Engineer: A loop tryptophan stands out in this site on a Streptomonospora DUF4873 domain-containing protein.

The target is: MSGMGDDEEEYHGSATLVAGGVEAEVEAHLAGRFDPLVGAYRWVGRVSADPAADAAYRSGDTRVLLRTPGGHEGAGTLTETNVWGGYRVVGTGAPPFAVPEVALDED

The starting nanobody is: QVQLQESGGGLVQAGGSLRLSCAASGNLSSFGNVGWYRQAPGKERELVASIDSFGATNYADSVKGRFTISRDNAKNTVYLQMNSLKPEDTAVYYCAAEPKFTLESLYDGSEELVYWGQGTQVTVSS

In silico complex, binder last:
């Protein structure tokens, strides 16, 4: 319970966004933590504007994949656009960045 | 408080060029996205160009290939180079900037604060 704010993991940098089968390089600011109320790792973030994400979002197919340079990959969903044409992205489970293997099996 | 001041607008003939500047009162490196919107009379405000803290750019289809956005964090200034201007580019141009995200705002989905300038008129005559 304690140290929840101190145990957050984040990534800020380049990422590969896969939307509608199209890969694009975006700026991503991602963060995540284990959520004990849900019982799962949750991650959130924001990606910069990209035409492939725009097309996917407008078509209603909001599922995306994010990949970061460390080889980590996470599936997420585009949930909101912003005034810059970018998107908020959310996911549950494996995040697209490194997570220490601590307390993942708490049951 | 953050204040944004646009300059460089004016009257120009079609085919001409203008360079808009937006000076920020705070440290520009503390902003995530910065960019330009425009609004013609009777129309909705539309995104023209934006640039993020990595330098990734986004342009409206109507200006792509003619306009170039850049940012100079050392000078606290965002620029919009507008070439091959057309009468339909006539509008008030607004500078906009947002603070970088915090971890708290990422988790909470809090509304993003966006700062706007006062606007500068660009008029393109035929």
């Amino acid at each position: 319970m304690s140290g929840m704010g101190d145990d957050e993991e984040e990534y800020h940098g380049s990422a590969t966004l896969v939307a509608g089968g199209v890969e694009a390089e975006v700026e991503a600011h991602l963060a995540g933590r284990f959520d004990p109320l849900v019982g799962a790792y949750r991650w959130v973030g924001r990606v910069s504007a990209d035409p492939a994400a725009d097309a996917a979002y407008r078509s209603g197919d909001t599922r995306v994949l994010l990949r970061t340079p460390g080889g980590h990959e996470g599936a997420g969903t585009l949930t909101e656009t912003n005034v810059w044409g970018g998107y908020r992205v959310v996911g549950t489970g494996a995040p697209p960045f490194a997570v220490p293997e601590v307390a993942l099996d708490e049951d | 408080q953050v204040q944004l001041q646009e300059s460089g607008g004016g009257l120009v003939q079609a085919g001409g060029s203008l360079r808009l500047s937006c000076a920020a009162s705070g440290n520009l490196s503390s902003f995530g996205n910065v960019g330009w919107y425009r609004q013609a009379p009777g129309k909705e405000r539309e995104l023209v160009a934006s640039i993020d803290s990595f330098g990734a750019t986004n342009y409206a289809d109507s200006v792509k290939g003619r306009f170039t956005i850049s940012r100079d964090n050392a000078k606290n200034t965002v620029y919009l180079q507008m070439n091959s201007l057309k009468p339909e580019d006539t509008a008030v141009y607004y500078c906009a900037a947002e603070p970088k995200f915090t971890l708290e705002s990422l988790y909470d989905g809090s509304e993003e604060l966006v700062y706007w300038g006062q606007g500068t008129q660009v008029t393109v005559s035929s």

Analyst: That is target Trp84, beside strands carrying Glu27 and Arg46. Numbering is sequential along each chain, and every replacement is in the nanobody. All structures and binding outcomes here are computed, not measured.

Engineer: True or false: with serine 50 to leucine and leucine 103 to phenylalanine, the nanobody binds less well.

Analyst: False; predicted binding is similar, so the starting design remains our baseline. Ser50 rests against target Trp84, while Leu103 grazes target Glu8 and Ala31. The variant cannot be placed reliably, leaving its contacts unknown.

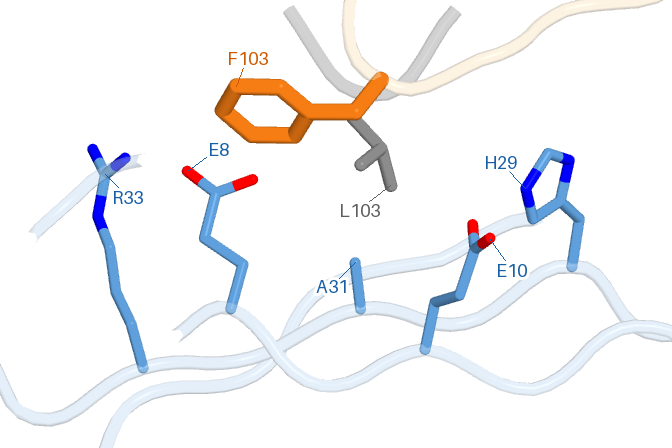
Leucine 103 to phenylalanine on the earlier pose, old side chain gray and new orange, with target Glu8, Glu10 and Ala31 blue. Here and below, any dashes link polar atoms that lie close in one sampled model; the discussion ignores those that don't recur across predictions.

Engineer: What's the outcome of phenylalanine 54 to leucine with tyrosine 107 to phenylalanine?

Analyst: No meaningful predicted shift, so neither is kept. Phe54 lies against target His12, Gly13 and Glu27, and Tyr107 against target Arg33. Where their replacements sit is uncertain.

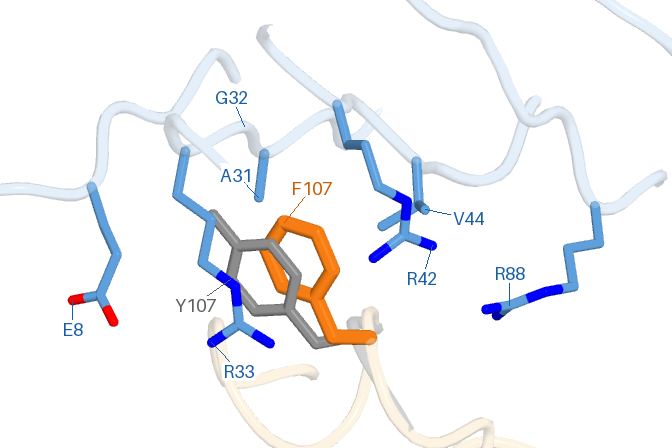
Tyrosine 107 to phenylalanine, with target Ala31, Arg33 and Val44.

Engineer: Would aspartate 52 to lysine leave binding unaffected?

Analyst: No, predicted binding drops. Asp52 in CDR2 sits near the like charge of target Glu27, so lysine looks attractive. Without a dependable pose, the loss goes unexplained.

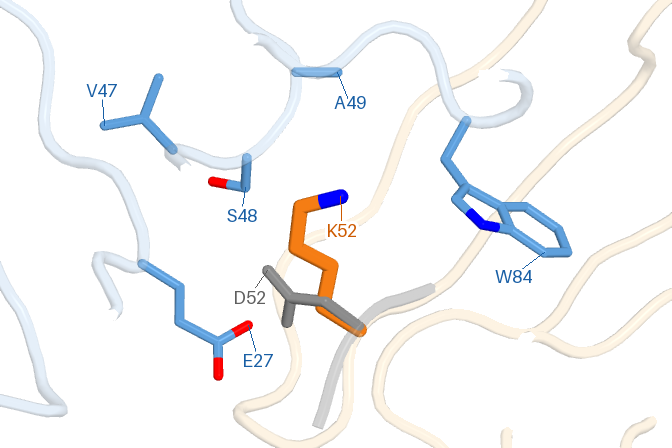
Aspartate 52 to lysine on the earlier pose, with target Glu27 and Ser48.

Engineer: Should I worry about glutamate 98 to glutamine?

Analyst: Yes, binding is predicted to worsen. Glu98 in CDR3 forms a salt bridge with target Arg46, and both touches and hydrogen-bonds to Trp84. Glutamine's placement is unclear, but losing the charge probably hurts.

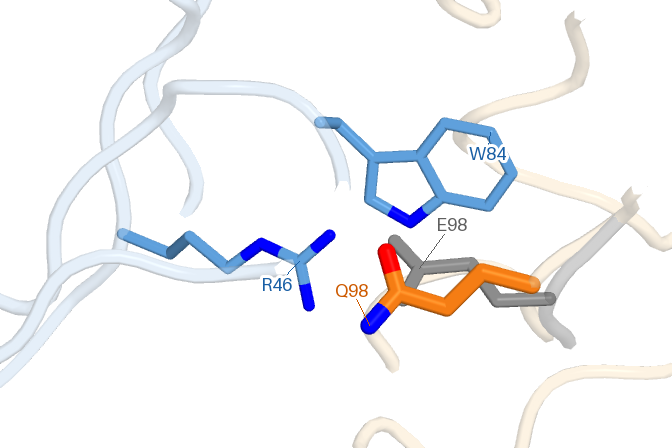
Glutamate 98 to glutamine on the earlier pose, with target Arg46 and Trp84.

Engineer: Would aspartate 52 to threonine with phenylalanine 54 to glycine mature affinity?

Analyst: Yes, predicted affinity rises, and both enter the baseline. Thr52 hydrogen-bonds to target Glu27 where like charges used to meet, and Gly54 trades ring packing for a backbone hydrogen bond to the same glutamate. Binder Ser50 also gains one to Trp84's backbone. Relieved repulsion plausibly helps, though this trial isolates neither replacement.

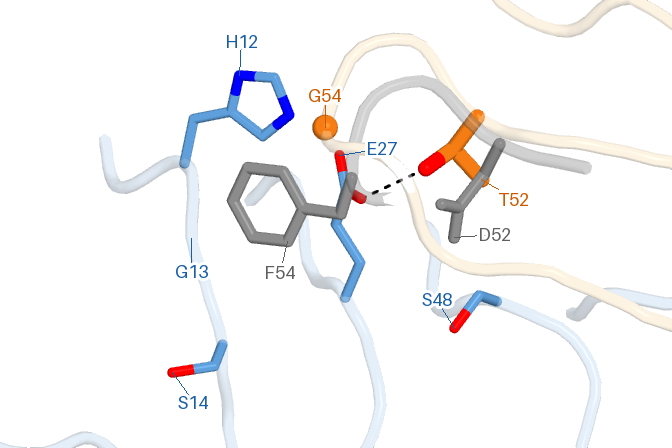
Aspartate 52 to threonine and phenylalanine 54 to glycine, with target His12 and Glu27.

Engineer: How does glutamate 112 to proline affect the bound state?

Analyst: The modelled complex is greatly destabilised. Glu112 in CDR3 makes another salt bridge to target Arg46. Proline removes that charge and restricts the backbone; lacking a trustworthy pose, either could be responsible.

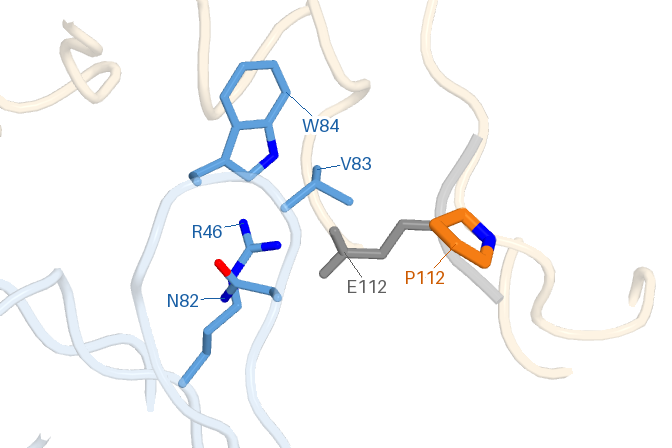
Glutamate 112 to proline on the earlier pose, with target Arg46 and Asn82.

Engineer: True or false: valine 34 to tyrosine with serine 50 to asparagine weakens binding.

Analyst: True, predicted binding falls sharply. Val34 in CDR1 only brushes target Trp84, while Ser50 hydrogen-bonds to its backbone. Larger side chains might disturb this region, but the new arrangement is unresolved, and leucine was tolerated at 50 in an earlier pair.

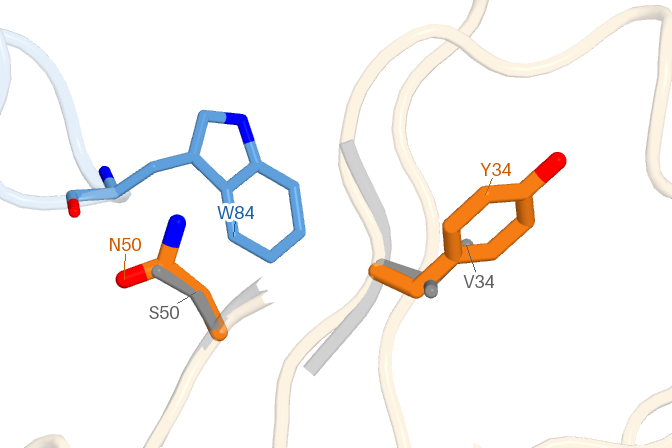
Valine 34 to tyrosine and serine 50 to asparagine on the earlier pose, with target Trp84.

Engineer: What comes of alanine 56 to phenylalanine?

Analyst: A large predicted improvement, which joins the baseline. Ala56 in CDR2 scarcely reaches target Glu27 and Ser48, whereas the ring lies along Glu25, Val26 and Glu27. Binder Thr52 now packs against Glu27, and Ser53 hydrogen-bonds to it. The ring probably covers strand surface that alanine leaves bare.

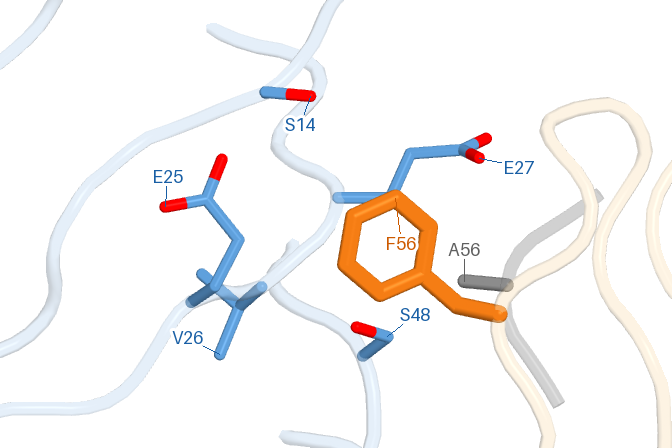
Alanine 56 to phenylalanine, with target Glu25, Val26 and Glu27.

Engineer: Is binding unaffected by asparagine 58 to aspartate with leucine 103 to histidine?

Analyst: No, it is expected to drop. Asp58 still touches target Ala49 but loses the hydrogen bond to Trp84's backbone. His103 keeps contact with target Ala31, reaches Asp7, and hydrogen-bonds to Glu10 and Gly32's backbone. The lost bond may outweigh these additions, but either replacement could be responsible.

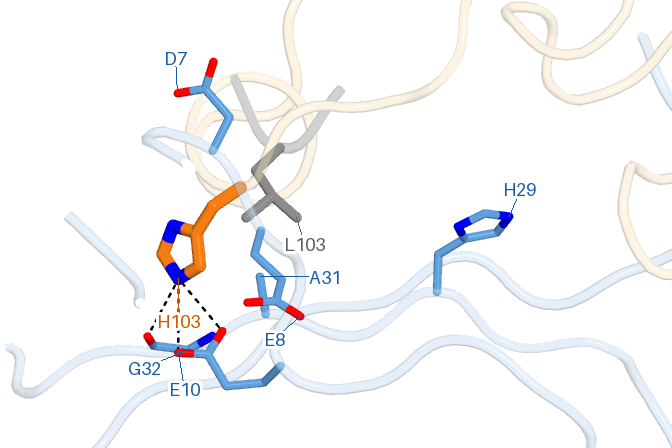
Leucine 103 to histidine, with target Asp7, Glu10 and Gly32.

Engineer: I'm worried about asparagine 33 to isoleucine with phenylalanine 101 to valine. Should I be?

Analyst: No, predicted binding holds, and the baseline stands. Like their predecessors, Ile33 meets target Trp84 and Val101 meets target His29 and Arg46. Elsewhere, binder Leu106 gains contact with Arg46, while Ser53 loses its bond to Glu27.

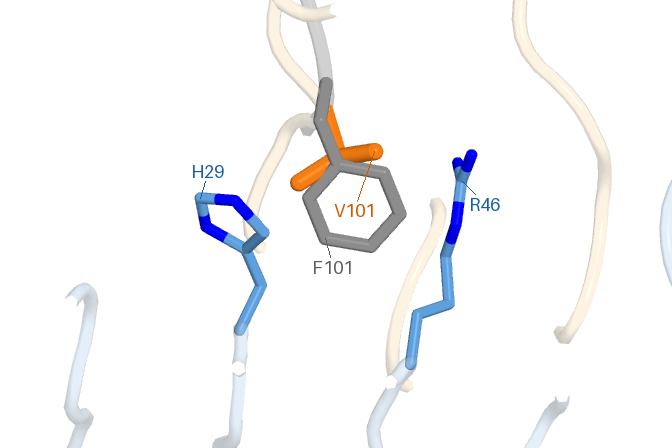
Phenylalanine 101 to valine, with target His29 and Arg46.

Engineer: Is alanine 97 to glycine with leucine 106 to glutamate affinity-maturing?

Analyst: No, it severely erodes predicted affinity. Position 97 hardly contacts target Trp84 either way. Leu106 packs against target Val44 and Gly45, its backbone hydrogen-bonding to Arg88. Glutamate forms a salt bridge with Arg88 but loses that backbone bond and the Gly45 contact. Burying charge may be costly, and glycine may loosen CDR3.

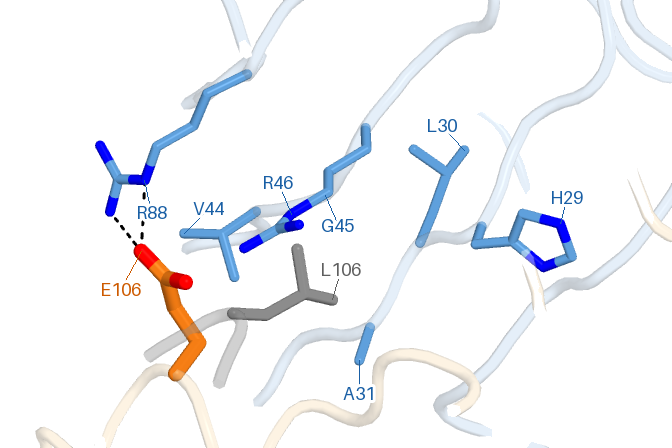
Leucine 106 to glutamate, with target Val44, Gly45 and Arg88.

Engineer: How would you characterise the impact of glycine 35 to serine?

Analyst: The predicted bound state is strongly destabilised. Gly35 just skims target Trp84. Perhaps even a small side chain lacks room there, though no reliable pose confirms it.

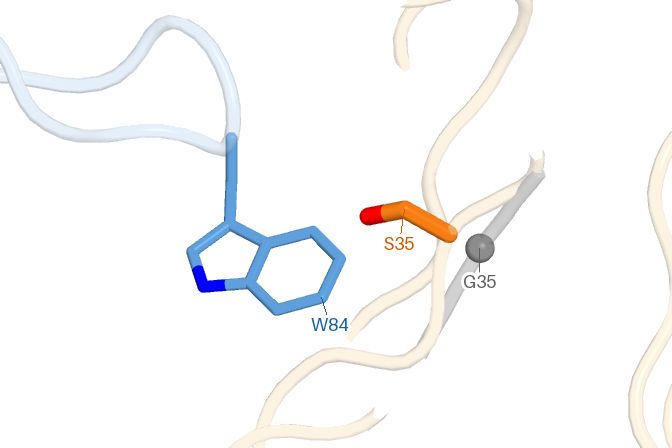
Glycine 35 to serine on the earlier pose, with target Trp84.

Engineer: True or false: asparagine 33 to leucine with phenylalanine 56 to tryptophan binds less well than the baseline.

Analyst: True, far less well in the prediction. Asn33 contacts target Trp84, and Phe56 covers the Glu25 to Glu27 strand. Tryptophan may be too bulky, or leucine the wrong shape; the variant's geometry is too uncertain to say.

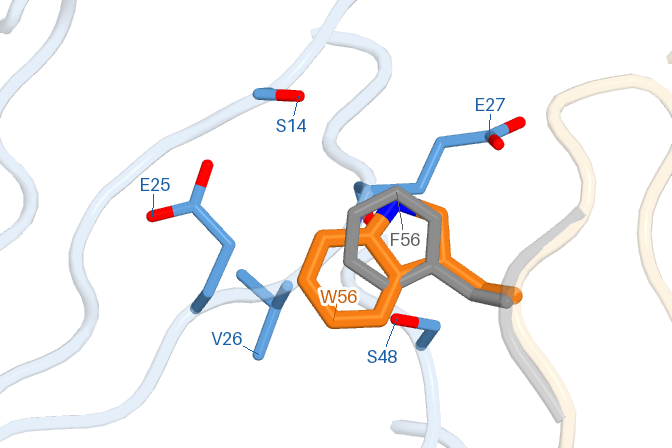
Phenylalanine 56 to tryptophan on the earlier pose, with target Glu25, Val26 and Glu27.

Engineer: What's the binding outcome of asparagine 33 to aspartate?

Analyst: No meaningful computed change, so asparagine stays. Asp33 keeps the contact with target Trp84 and adds a salt bridge to Arg46. That arginine already has acidic company, which may limit the benefit.

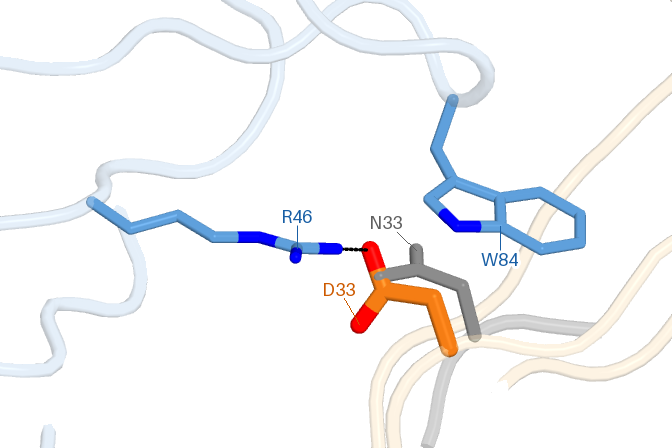
Asparagine 33 to aspartate, with target Arg46 and Trp84.

Engineer: Is it true that valine 34 to methionine with tyrosine 107 to phenylalanine leaves binding unaffected?

Analyst: No, predicted binding rises, and both are carried forward. Position 34 remains at the fringe of target Trp84. Tyr107 by now touches target Met4, Ala31 and Val44 and hydrogen-bonds to Gly32's backbone; phenylalanine instead lies across Ala31, Gly32, Arg33 and Val44. A plain ring may fit better, but it also appeared in an earlier neutral pair, so methionine or the changed baseline may matter.

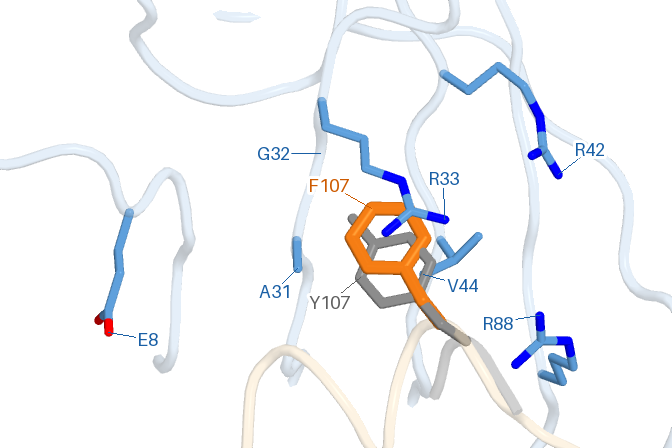
Tyrosine 107 to phenylalanine, with target Ala31, Gly32, Arg33 and Val44.

Engineer: Should phenylalanine 56 to arginine worry me?

Analyst: Yes, binding is predicted to worsen greatly. Arginine touches the same three target residues, adding a salt bridge to Glu25 and a hydrogen bond to its backbone. Those contacts don't explain the loss; perhaps a rigid, nonpolar ring suits this surface better than a flexible, charged chain.

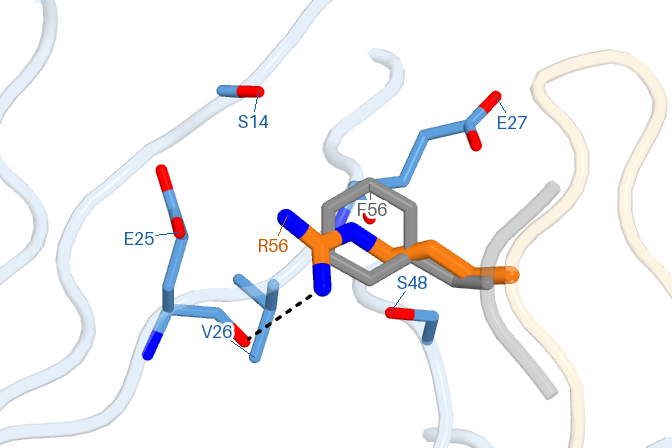
Phenylalanine 56 to arginine, with target Glu25, Val26 and Glu27.

Engineer: Would phenylalanine 101 to proline mature affinity?

Analyst: Yes, modelled affinity improves, giving a new baseline. Proline keeps the packing against target His29 and Arg46. Binder Phe107 gains a backbone hydrogen bond to target Arg88, while Leu103 and Leu106 lose touch with target Ala31 and Leu30, respectively. Proline may stiffen CDR3 in a useful shape.

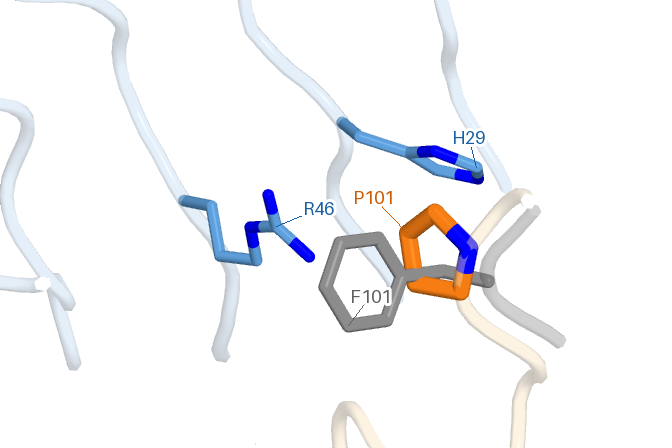
Phenylalanine 101 to proline, with target His29 and Arg46.

Engineer: Which design is best overall?

Analyst: The one carrying Met34, Thr52, Gly54, Phe56, Pro101 and Phe107. Its interface is confidently modelled, and its predicted binding far exceeds the start's.

Its sequence is: QVQLQESGGGLVQAGGSLRLSCAASGNLSSFGNMGWYRQAPGKERELVASITSGGFTNYADSVKGRFTISRDNAKNTVYLQMNSLKPEDTAVYYCAAEPKPTLESLFDGSEELVYWGQGTQVTVSS

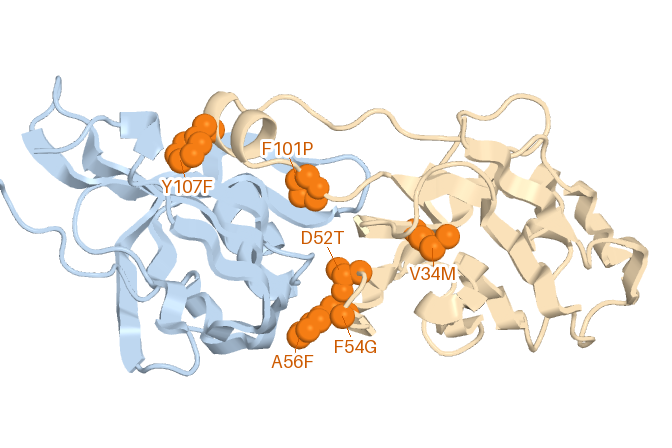
The final complex, target pale blue and binder pale orange, with changed side chains as orange spheres.

Engineer: What does this target want from a binder?

Analyst: Around target Trp84, the predictions favor keeping Gly35 and the hydrogen bonds from Ser50, Asn58 and Glu98, whose charge also pairs with target Arg46. Glu112 is preferred over proline, although its salt bridge is absent from the final interface. Along the target's Glu27 strand, they favor neutral hydrogen-bond donors, Thr52 together with Gly54's backbone, and especially the ring of Phe56. In CDR3, they favor proline at 101 and nonpolar side chains at 106 and 107.

They disfavor serine at 35, lysine at 52, arginine at 56 and glutamine at 98. Tyr34, Asn50, Trp56, Asp58 and Glu106 are suspect, but appear only in paired replacements. An added salt bridge is no guarantee of better predicted binding.